# Fitting a nanobody to a DUF2642 protein

How does a binder grip a surface made largely of valine, leucine, proline and glycine? These residues offer no side-chain hydrogen bonds, so much depends on matching their shape while accommodating the polar and charged groups nearby. That is the problem posed by this site on a DUF2642 domain-containing protein from Aneurinibacillus. All structures and binding effects described here are computed, not measured.

Target sequence: MGFLHQYIGQFVCVELSGEKKHEGKLLDVGNDILVLNTMTQFIYLPLTHIQYVNLLMPQTEESMQSPNVGLINHENEISFRKILNNAKGLFIEIYVTGNQSLHGYVTGVLSDYFVFYSPVYKTMFIPFFHLKWLIPYSDNKTPYSLDSHLFPLHPSNVTPARSFDLQLKKLEGSLVVFDIGQHPNKVGVLKRVDGGMIELTTVNGTVCCGMQHIKTAHFPDL

Starting nanobody: QVQLVESGGGSVQPGGSLRLSCVVSGYIPSVKVIGWFRQVPGKGLEWVSGIIWGSGETYYADSVKGRFTISQDNAKNTVYLQMNSLKPEDTAMYYCAALVYDSSTKEAEVYWGKGTQVTVSS

Backbone model:
């Protein structure tokens, strides 16, 4: 039972690692996620990465309205998995790593990861552990202001595996990009997935890395 | 099987520009990633930039981001490195490299060019 429930309706500042902050009215709290309402957005933050929740003085009662939450609006306790499932097919912004958010929509929710379609990177596999926040789009907006016809309803004909490690193992031998390719050791041929370790052959040589440190994966040749 | 030939090196003053080319020949369908590397005298090999052959996704080392641009011309099987705002510390032998994978043999290999010299001095 989370003691944060007593602060629902309060104006708060939520701080994550890397000095990332979000301010807003605490709208709802579940076992593993909370929801802020800013004046313009709903922000869903998994509790895993929250370092601080600081109570702030209320601004005005009217500016802190509790609008209907577009992804979930029922009296049951919210959860991370429920929010992701409700987000299927809806345009959202997510933050995982680096300097930029990803924009697109959820196409599948599996045991420990979700499948996300990006018009930039196409199908991406993202472990639950690395999602820092999720922001639904408002009505009539699209990622990057692109024509909605550029967002396929069924962007992949491949059935996702049950877990992230099995999904990667199934794609051994494929060219993979981890973490949006911000480092040469993040781009290469996926040689082996075993025992929570990954062997990747890159232009910079062969590297082995721990699966828990992979924040996103996409496969440009697929 | 895959051969890489670099060109476009030379001498330039600080602040100047050069464009390096890497012509790829041989079994092109197995080429996955092209990278540019450099070796400064007295130092080890440093990765500079990379491009995914098919998708065209590009990546840069922090030391060159904003100054260098990697691109490809698939019709010519050529990868370019446009180097702007050159500094004396960019002086190095520049190499292109190709990550190659053959799904039938399940072999991954890296092929290297012979390099092209870039010298930045006043």
């Amino acid at each position: 039972m989370g003691f944060l429930h007593q602060y629902i309706g309060q104006f708060v500042c939520v701080e994550l690692s890397g000095e990332k902050k979000h301010e807003g009215k605490l709208l709802d709290v579940g076992n593993d996620i909370l929801v802020l309402n800013t004046m313009t957005q709903f922000i869903y933050l998994p509790l895993t990465h929250i370092q601080y929740v600081n109570l702030l003085m209320p601004q005005t009662e009217e500016s802190m309205q509790s609008p209907n939450v577009g992804l979930i609006n029922h009296e049951n306790e919210i959860s991370f998995r429920k929010i992701l499932n409700n987000a299927k097919g809806l345009f959202i912004e997510i933050y995982v790593t680096g300097n930029q958010s990803l924009h697109g929509y959820v196409t599948g929710v599996l045991s420990d990861y979700f499948v996300f379609y990006s018009p930039v990177y196409k199908t991406m596999f993202i472990p639950f552990f690395h999602l820092k926040w999720l922001i639904p789009y408002s009505d009539n907006k699209t990622p990057y202001s692109l024509d909605s016809h550029l967002f396929p309803l069924h962007p992949s004909n491949v059935t996702p595996a049950r877990s992230f490690d099995l999904q990667l193992k199934k794609l051994e031998g494929s060219l993979v990009v981890f973490d949006i390719g911000q480092h040469p050791n993040k781009v290469g041929v996926l040689k082996r997935v075993d025992g929570g370790m990954i062997e990747l052959t890159t232009v910079n040589g062969t590297v082995c890395c721990g699966m828990q440190h992979i924040k996103t994966a996409h496969f440009p040749d697929l | 099987q895959v051969q890489l030939v670099e060109s476009g090196g030379g001498s330039v003053q600080p602040g100047g520009s050069l464009r390096l080319s890497c012509v790829v020949s041989g079994y092109i369908p197995s080429v996955k990633v092209i990278g540019w590397f450099r070796q400064v005298p007295g130092k080890g090999l440093e990765w500079v930039s990379g491009i995914i052959w098919g998708s065209g996704e590009t990546y840069y080392a922090d030391s060159v981001k904003g100054r260098f641009t990697i691109s490809q011309d698939n019709a010519k099987n050529t990868v370019y490195l446009q180097m702007n705002s050159l500094k004396p510390e960019d002086t190095a032998m520049y190499y292109c490299a190709a990550l190659v994978y053959d799904s039938s043999t399940k072999e991954a290999e890296v092929y290297w060019g012979k390099g092209t010299q870039v010298t930045v001095s006043s």

Numbering runs sequentially along each chain rather than following an antibody scheme. Each candidate is made from the running best, initially the starting nanobody, and compared with it. Replacements are always in the binder, in its loops CDR1, CDR2 and CDR3.

## 1. I52L, S55Y and Y101I

In CDR2, I52 rests against target L175, V187 and P220, and S55 grazes P220. In CDR3, Y101 covers target G173 and V189. What happens with I52L, S55Y and Y101I?

Predicted binding is greatly reduced. No reliable pose emerges, so contacts cannot show which replacement is responsible.

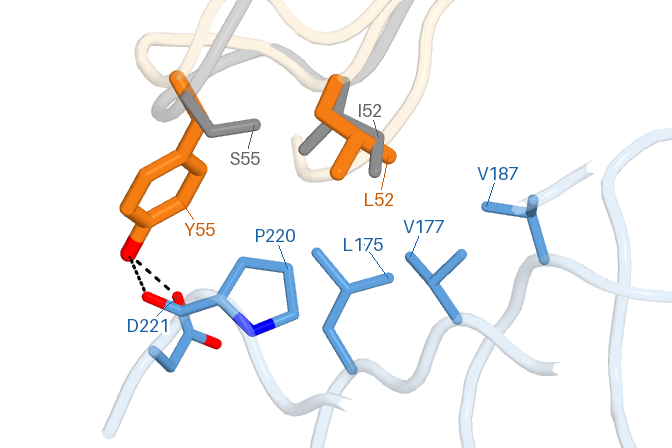
I52L and S55Y near target L175, V187 and P220, with old side chains gray, new ones orange and target residues blue. In every panel, a dashed line is a polar contact in that particular model; the discussion ignores those that don't recur across predictions.

## 2. I52M, Y59H and V110P

Binder I52 meets target L175, V187 and P220, its CDR2 companion Y59 meets target G181 and V187, and CDR3's V110 meets target V203. How do I52M, Y59H and V110P fare?

They leave predicted binding sharply reduced, with no dependable placement. Proline may constrain CDR3 awkwardly, but its effect is not isolated.

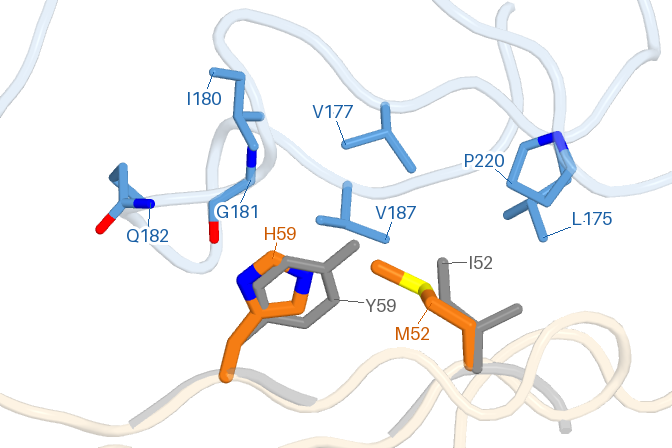
Y59H and I52M overlaid on the earlier pose, beside target L175, G181 and V187.

## 3. V33L, Y59L and L99M

V33 in CDR1 touches target V203, binder Y59 lies on target G181 and V187, and L99 in CDR3 spans target G188, V189, T201 and T202. What do V33L, Y59L and L99M do?

Predicted binding is strongly reduced. Both new leucines contact target V187, while the methionine keeps only target G188 and T202. Binder I52 also loses target V187. Hydrophobic character alone apparently does not preserve the fit.

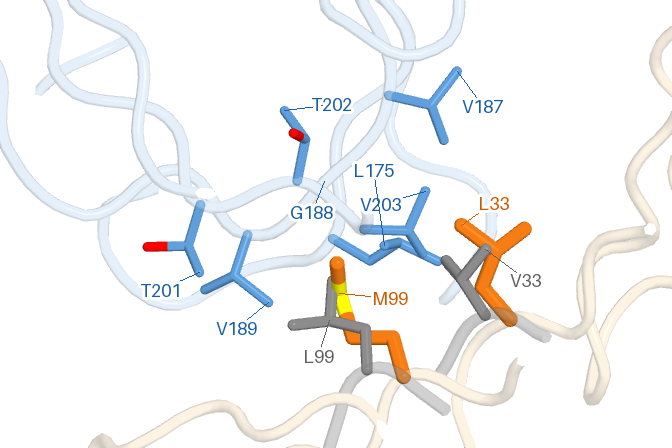
L99M and V33L among target V187, G188, T202 and V203.

## 4. K32W, Y59E and Y101F

K32 in CDR1 leans on target L175 and forms a salt bridge with target D221. Binder Y59 covers target G181 and V187, and binder Y101 covers target G173 and V189. Where do K32W, Y59E and Y101F lead?

Predicted binding is greatly reduced, and the pose is uncertain. Tryptophan cannot form the salt bridge, and glutamate brings charge to a nonpolar patch; either could contribute.

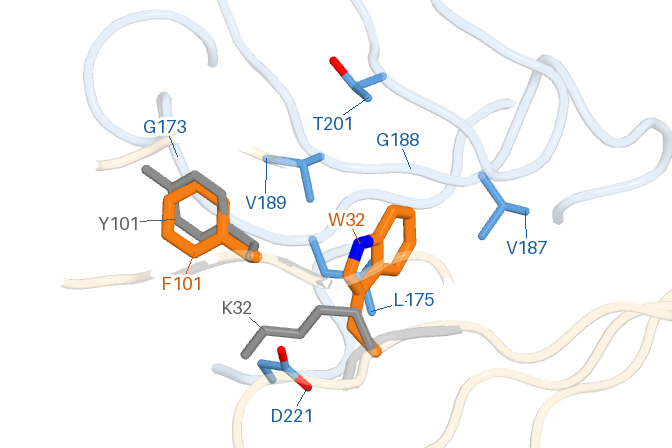
K32W and Y101F overlaid on the earlier pose, near target L175, V189 and D221.

## 5. Y59F and Y101M

Binder Y59 sits on target G181 and V187, and binder Y101 on target G173 and V189. What if Y59F and Y101M replace both tyrosines?

Predicted binding is improved, and this becomes the running best. Binder F59 adds target V177 to its partners, binder M101 keeps target V189, and binder K106 now reaches target G173. Shedding hydroxyl groups may suit these valines, although neither replacement can be credited alone.

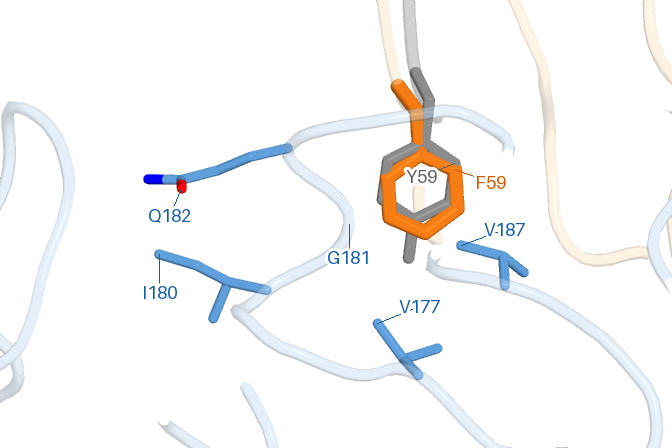
Y59F beside target V177, G181 and V187.

## 6. I52F, E57D and F59L

Within CDR2, I52 contacts target L175, V187 and P220, E57 hydrogen-bonds to target H218, and F59 covers target V177, G181 and V187. How does the loop take I52F, E57D and F59L?

Predicted binding is heavily reduced, without a trustworthy pose. Crowding at position 52 or aspartate's shorter reach are possible causes.

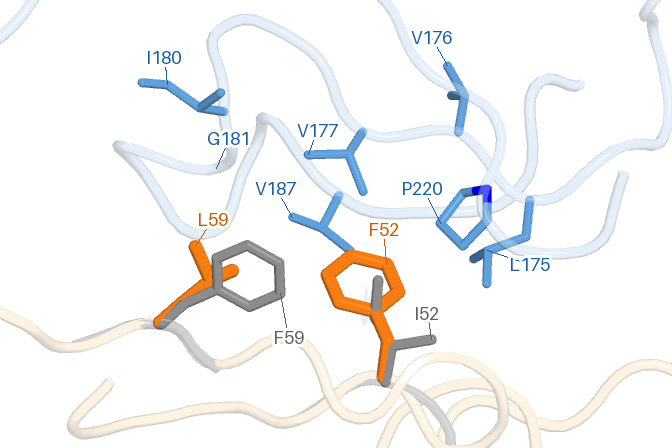
I52F and F59L overlaid on the earlier pose, near target L175, V177 and V187.

## 7. G35Y

G35 in CDR1 has no side chain and only brushes target V203. What does G35Y do by putting a ring there?

With this single replacement, predicted binding is improved, and it is carried forward. Binder Y35 settles against target V203, while binder V33 moves from that valine to target L175. Filling empty space probably outweighs the contacts lost between binder F37 and target N204, and binder I52 and target V187.

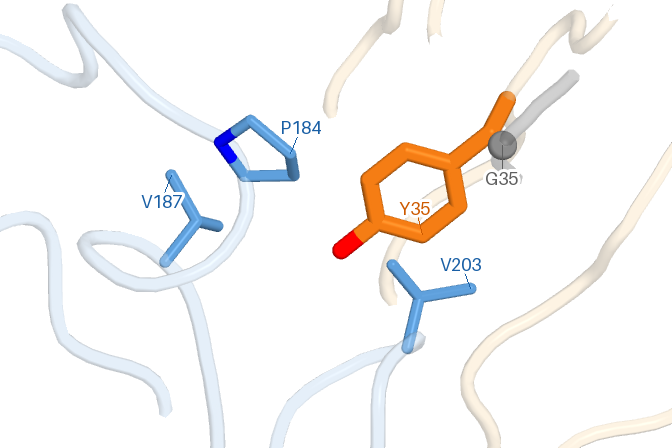
G35Y facing target P184, V187 and V203.

## 8. S55N and F59G

Binder S55 skims target P220, while binder F59 lies across target V177, G181 and V187. What follows from S55N and F59G?

Predicted binding is essentially unchanged, so the running best stays. The asparagine still just skims target P220, the glycine hardly reaches target G181, and binder I52 loses target L175. The contacts do not explain why so much lost packing is tolerated.

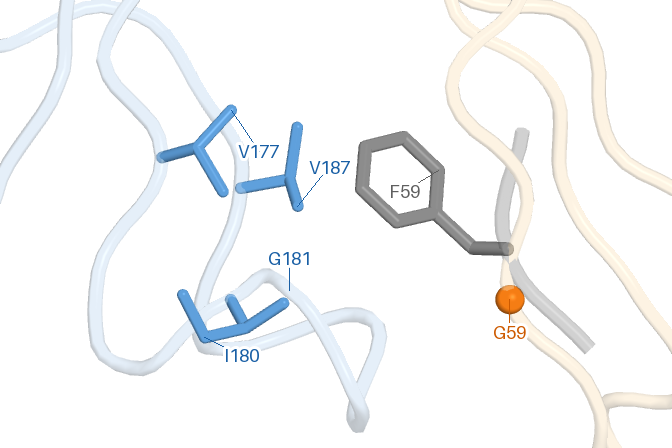
F59G beside target V177, G181 and V187.

## 9. L99M and K106F

In CDR3, L99 now rests on target G188, and K106 on target G173. How do L99M and K106F compare?

Predicted binding is greatly reduced. Both contacts persist, and the methionine even adds target T202, so contacts give no explanation. Leucine's branched shape or lysine's charge may matter.

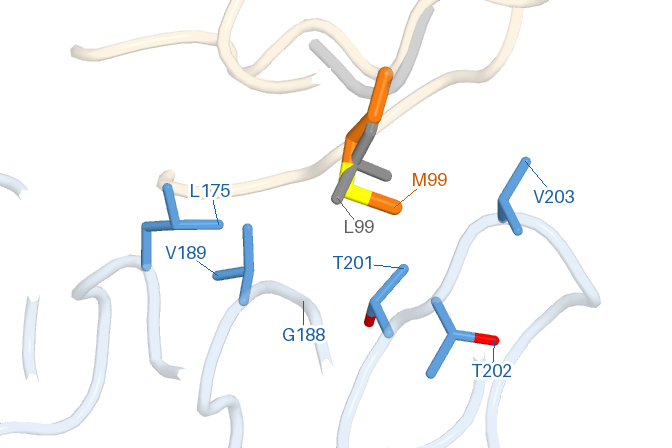
L99M near target G188, V189 and T202.

## 10. Y35F, K106W and E107T

Binder Y35 touches target V203, binder K106 touches target G173, and neighboring E107 forms a salt bridge with target K191. What comes of Y35F, K106W and E107T?

The candidate cannot be placed reliably, and predicted binding is sharply reduced. Removing both CDR3 charges, and the salt bridge with them, is one plausible cause.

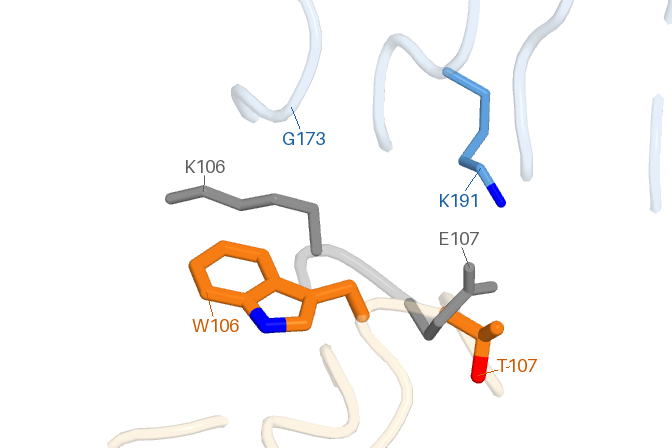
K106W and E107T overlaid on the earlier pose, beside target G173 and K191.

## 11. K32A, Y35G and F59Y

Binder K32 engages target L175 and D221, binder Y35 meets target V203, and binder F59 meets target V177, G181 and V187. What if K32A accompanies the reversions Y35G and F59Y?

Predicted binding is strongly reduced. Alanine keeps target L175 but loses the salt bridge, glycine makes no lasting contact, and tyrosine gives up target V177. The loss at position 35 probably contributes, given candidate 7.

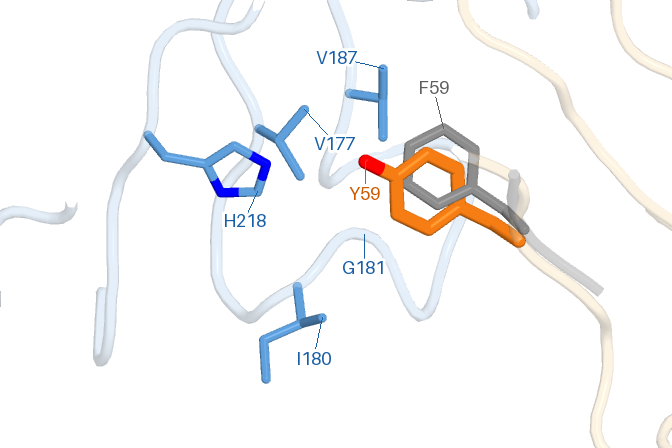
F59Y near target V177, G181 and V187.

## 12. F59V and L99Y

Binder F59 covers target V177, G181 and V187, and binder L99 sits over target G188. How does the interface respond when F59V shrinks one and L99Y enlarges the other?

Predicted binding is greatly reduced, with no credible pose. Since position 59 tolerates glycine in candidate 8, suspicion falls on tyrosine crowding the target strand.

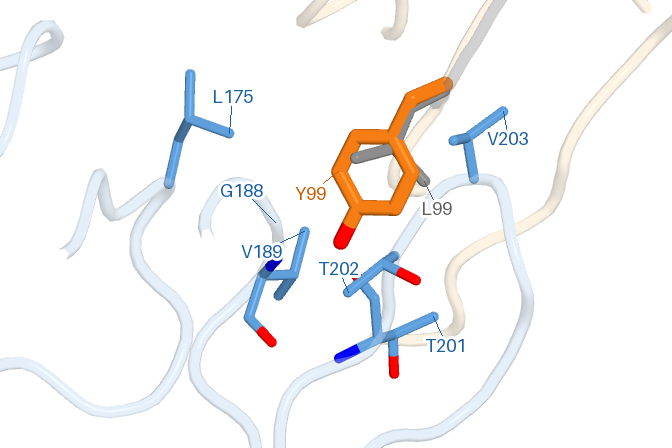
L99Y overlaid on the earlier pose, near target G188, V189 and T202.

## 13. V33P, I52V and A97Y

Binder V33 and I52 share target L175, with I52 also touching target P220, while A97 in CDR3 grazes target V203. What is the effect of V33P, I52V and A97Y?

Predicted binding is heavily reduced, and the pose shifts. Proline meets target G181 and V187, while valine only brushes target Y121 and I180. Binder Y97 takes target V203 as binder Y35 loses it, suggesting that the rings compete for space. The hydrogen bond to target H218 also disappears.

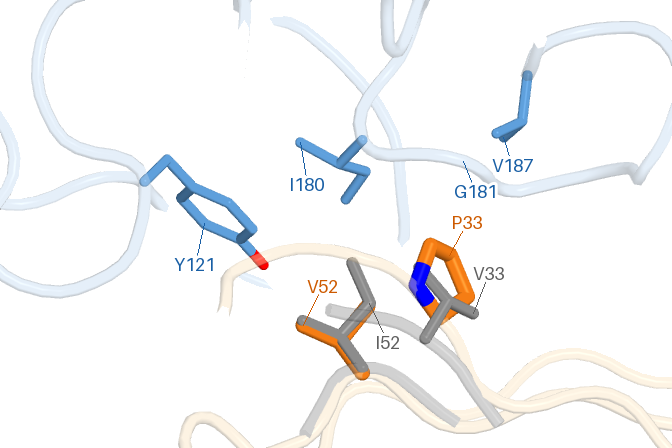
V33P and I52V near target Y121, G181 and V187, with the old binder laid onto the new pose.

## 14. Y35V, I52V and L99D

Binder Y35 contacts target V203, binder I52 contacts target L175 and P220, and binder L99 contacts target G188. What do Y35V, I52V and L99D produce?

Predicted binding is greatly reduced, and the nanobody lands elsewhere. Binder V35 and D99 meet target F11, the aspartate pairs with target K25, and binder V52 grazes target M57 and T60. Smaller side chains and an added charge probably suit the original patch poorly.

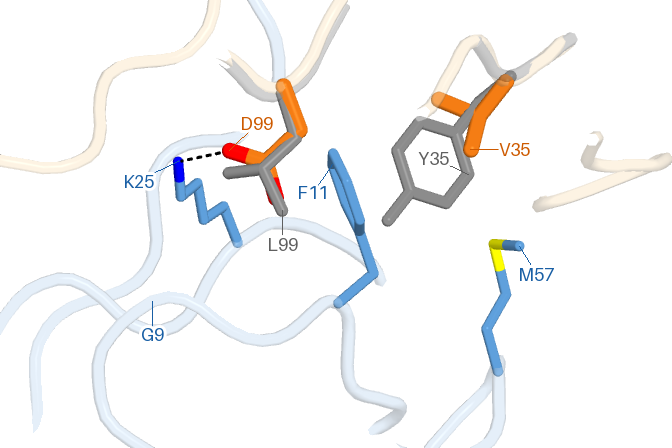
L99D and Y35V near target F11 and K25, with the old binder laid onto the new pose.

## 15. A97M and L99S

Binder A97 lightly touches target V203, and binder L99 lies against target G188. What happens when A97M and L99S redistribute bulk along CDR3?

Predicted binding is sharply reduced, and no pose is convincing. Methionine may crowd the interface, or serine may leave a gap.

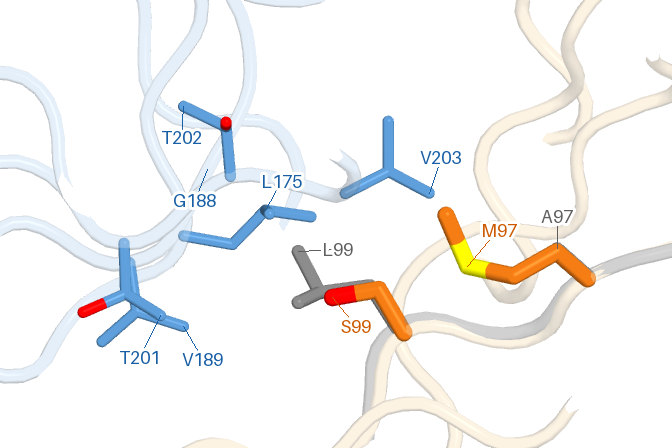
L99S and A97M overlaid on the earlier pose, near target G188 and V203.

## 16. Y35W, S55V and V100T

Binder Y35 rests on target V203, binder S55 skims target P220, and V100 in CDR3 has no lasting target contact. How do Y35W, S55V and V100T fare?

Predicted binding is improved, giving a new running best. Binder W35 spans target P184, V187 and V203, binder V55 presses on target P220, and binder T100 remains without a steady partner. The binder's framework W47 also gains target Q182 and H183. Broader nonpolar coverage is the likely reason, though the credit cannot be divided.

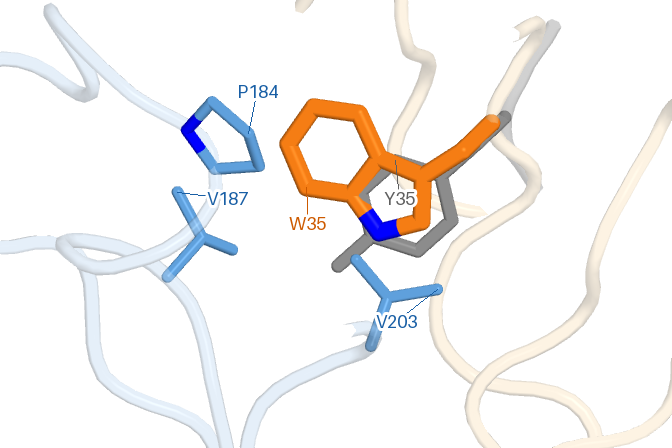
Y35W facing target P184, V187 and V203.

## 17. W35L and E107D

Binder W35 covers target P184, V187 and V203, while binder E107 now only grazes target K191. What do W35L and E107D change?

Predicted binding is reduced. Leucine retains only target V203, and binder W47 loses target Q182 and H183. Aspartate forms a salt bridge with target K191, which apparently does not repay the lost packing.

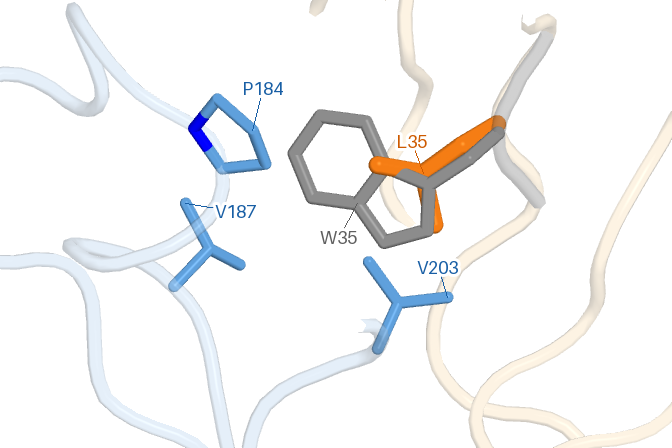
W35L facing target P184, V187 and V203.

## What this target wants

Candidate 16 is the overall best, with predicted binding greatly improved over the start and a confidently modelled interface. It carries G35W, S55V, Y59F, V100T and Y101M.

Final sequence: QVQLVESGGGSVQPGGSLRLSCVVSGYIPSVKVIWWFRQVPGKGLEWVSGIIWGVGETFYADSVKGRFTISQDNAKNTVYLQMNSLKPEDTAMYYCAALTMDSSTKEAEVYWGKGTQVTVSS

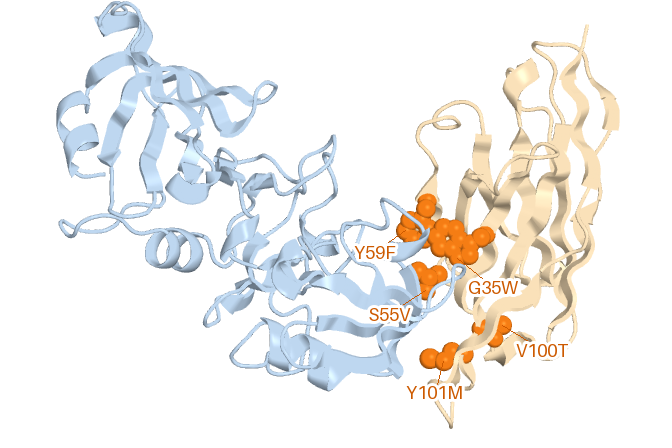
The final complex, with the target pale blue, the binder pale orange and side chains that differ from the start as orange spheres.

The predictions favor a large aromatic residue at binder position 35, facing target V203 and, with tryptophan, P184 and V187. Only this position has a gain traced to a single replacement. Around it they favor nonpolar side chains: binder V33 and I52 on target L175, binder V55 on target P220, binder L99 on target G188, and binder M101 on target V189. Binder F37, W47 and V110 complete the packing around target P184 and V203. Phenylalanine fits at binder position 59 but appears dispensable.

The favored design also keeps its polar links: binder K32 to target D221, binder E57 to target H218, and a backbone hydrogen bond between binder K106 and target K191.

The predictions argue against shrinking binder position 35, enlarging 97, or replacing K32, I52, L99 or K106. Every candidate doing so has reduced predicted binding, although each carries other replacements too, so these cautions remain inferences.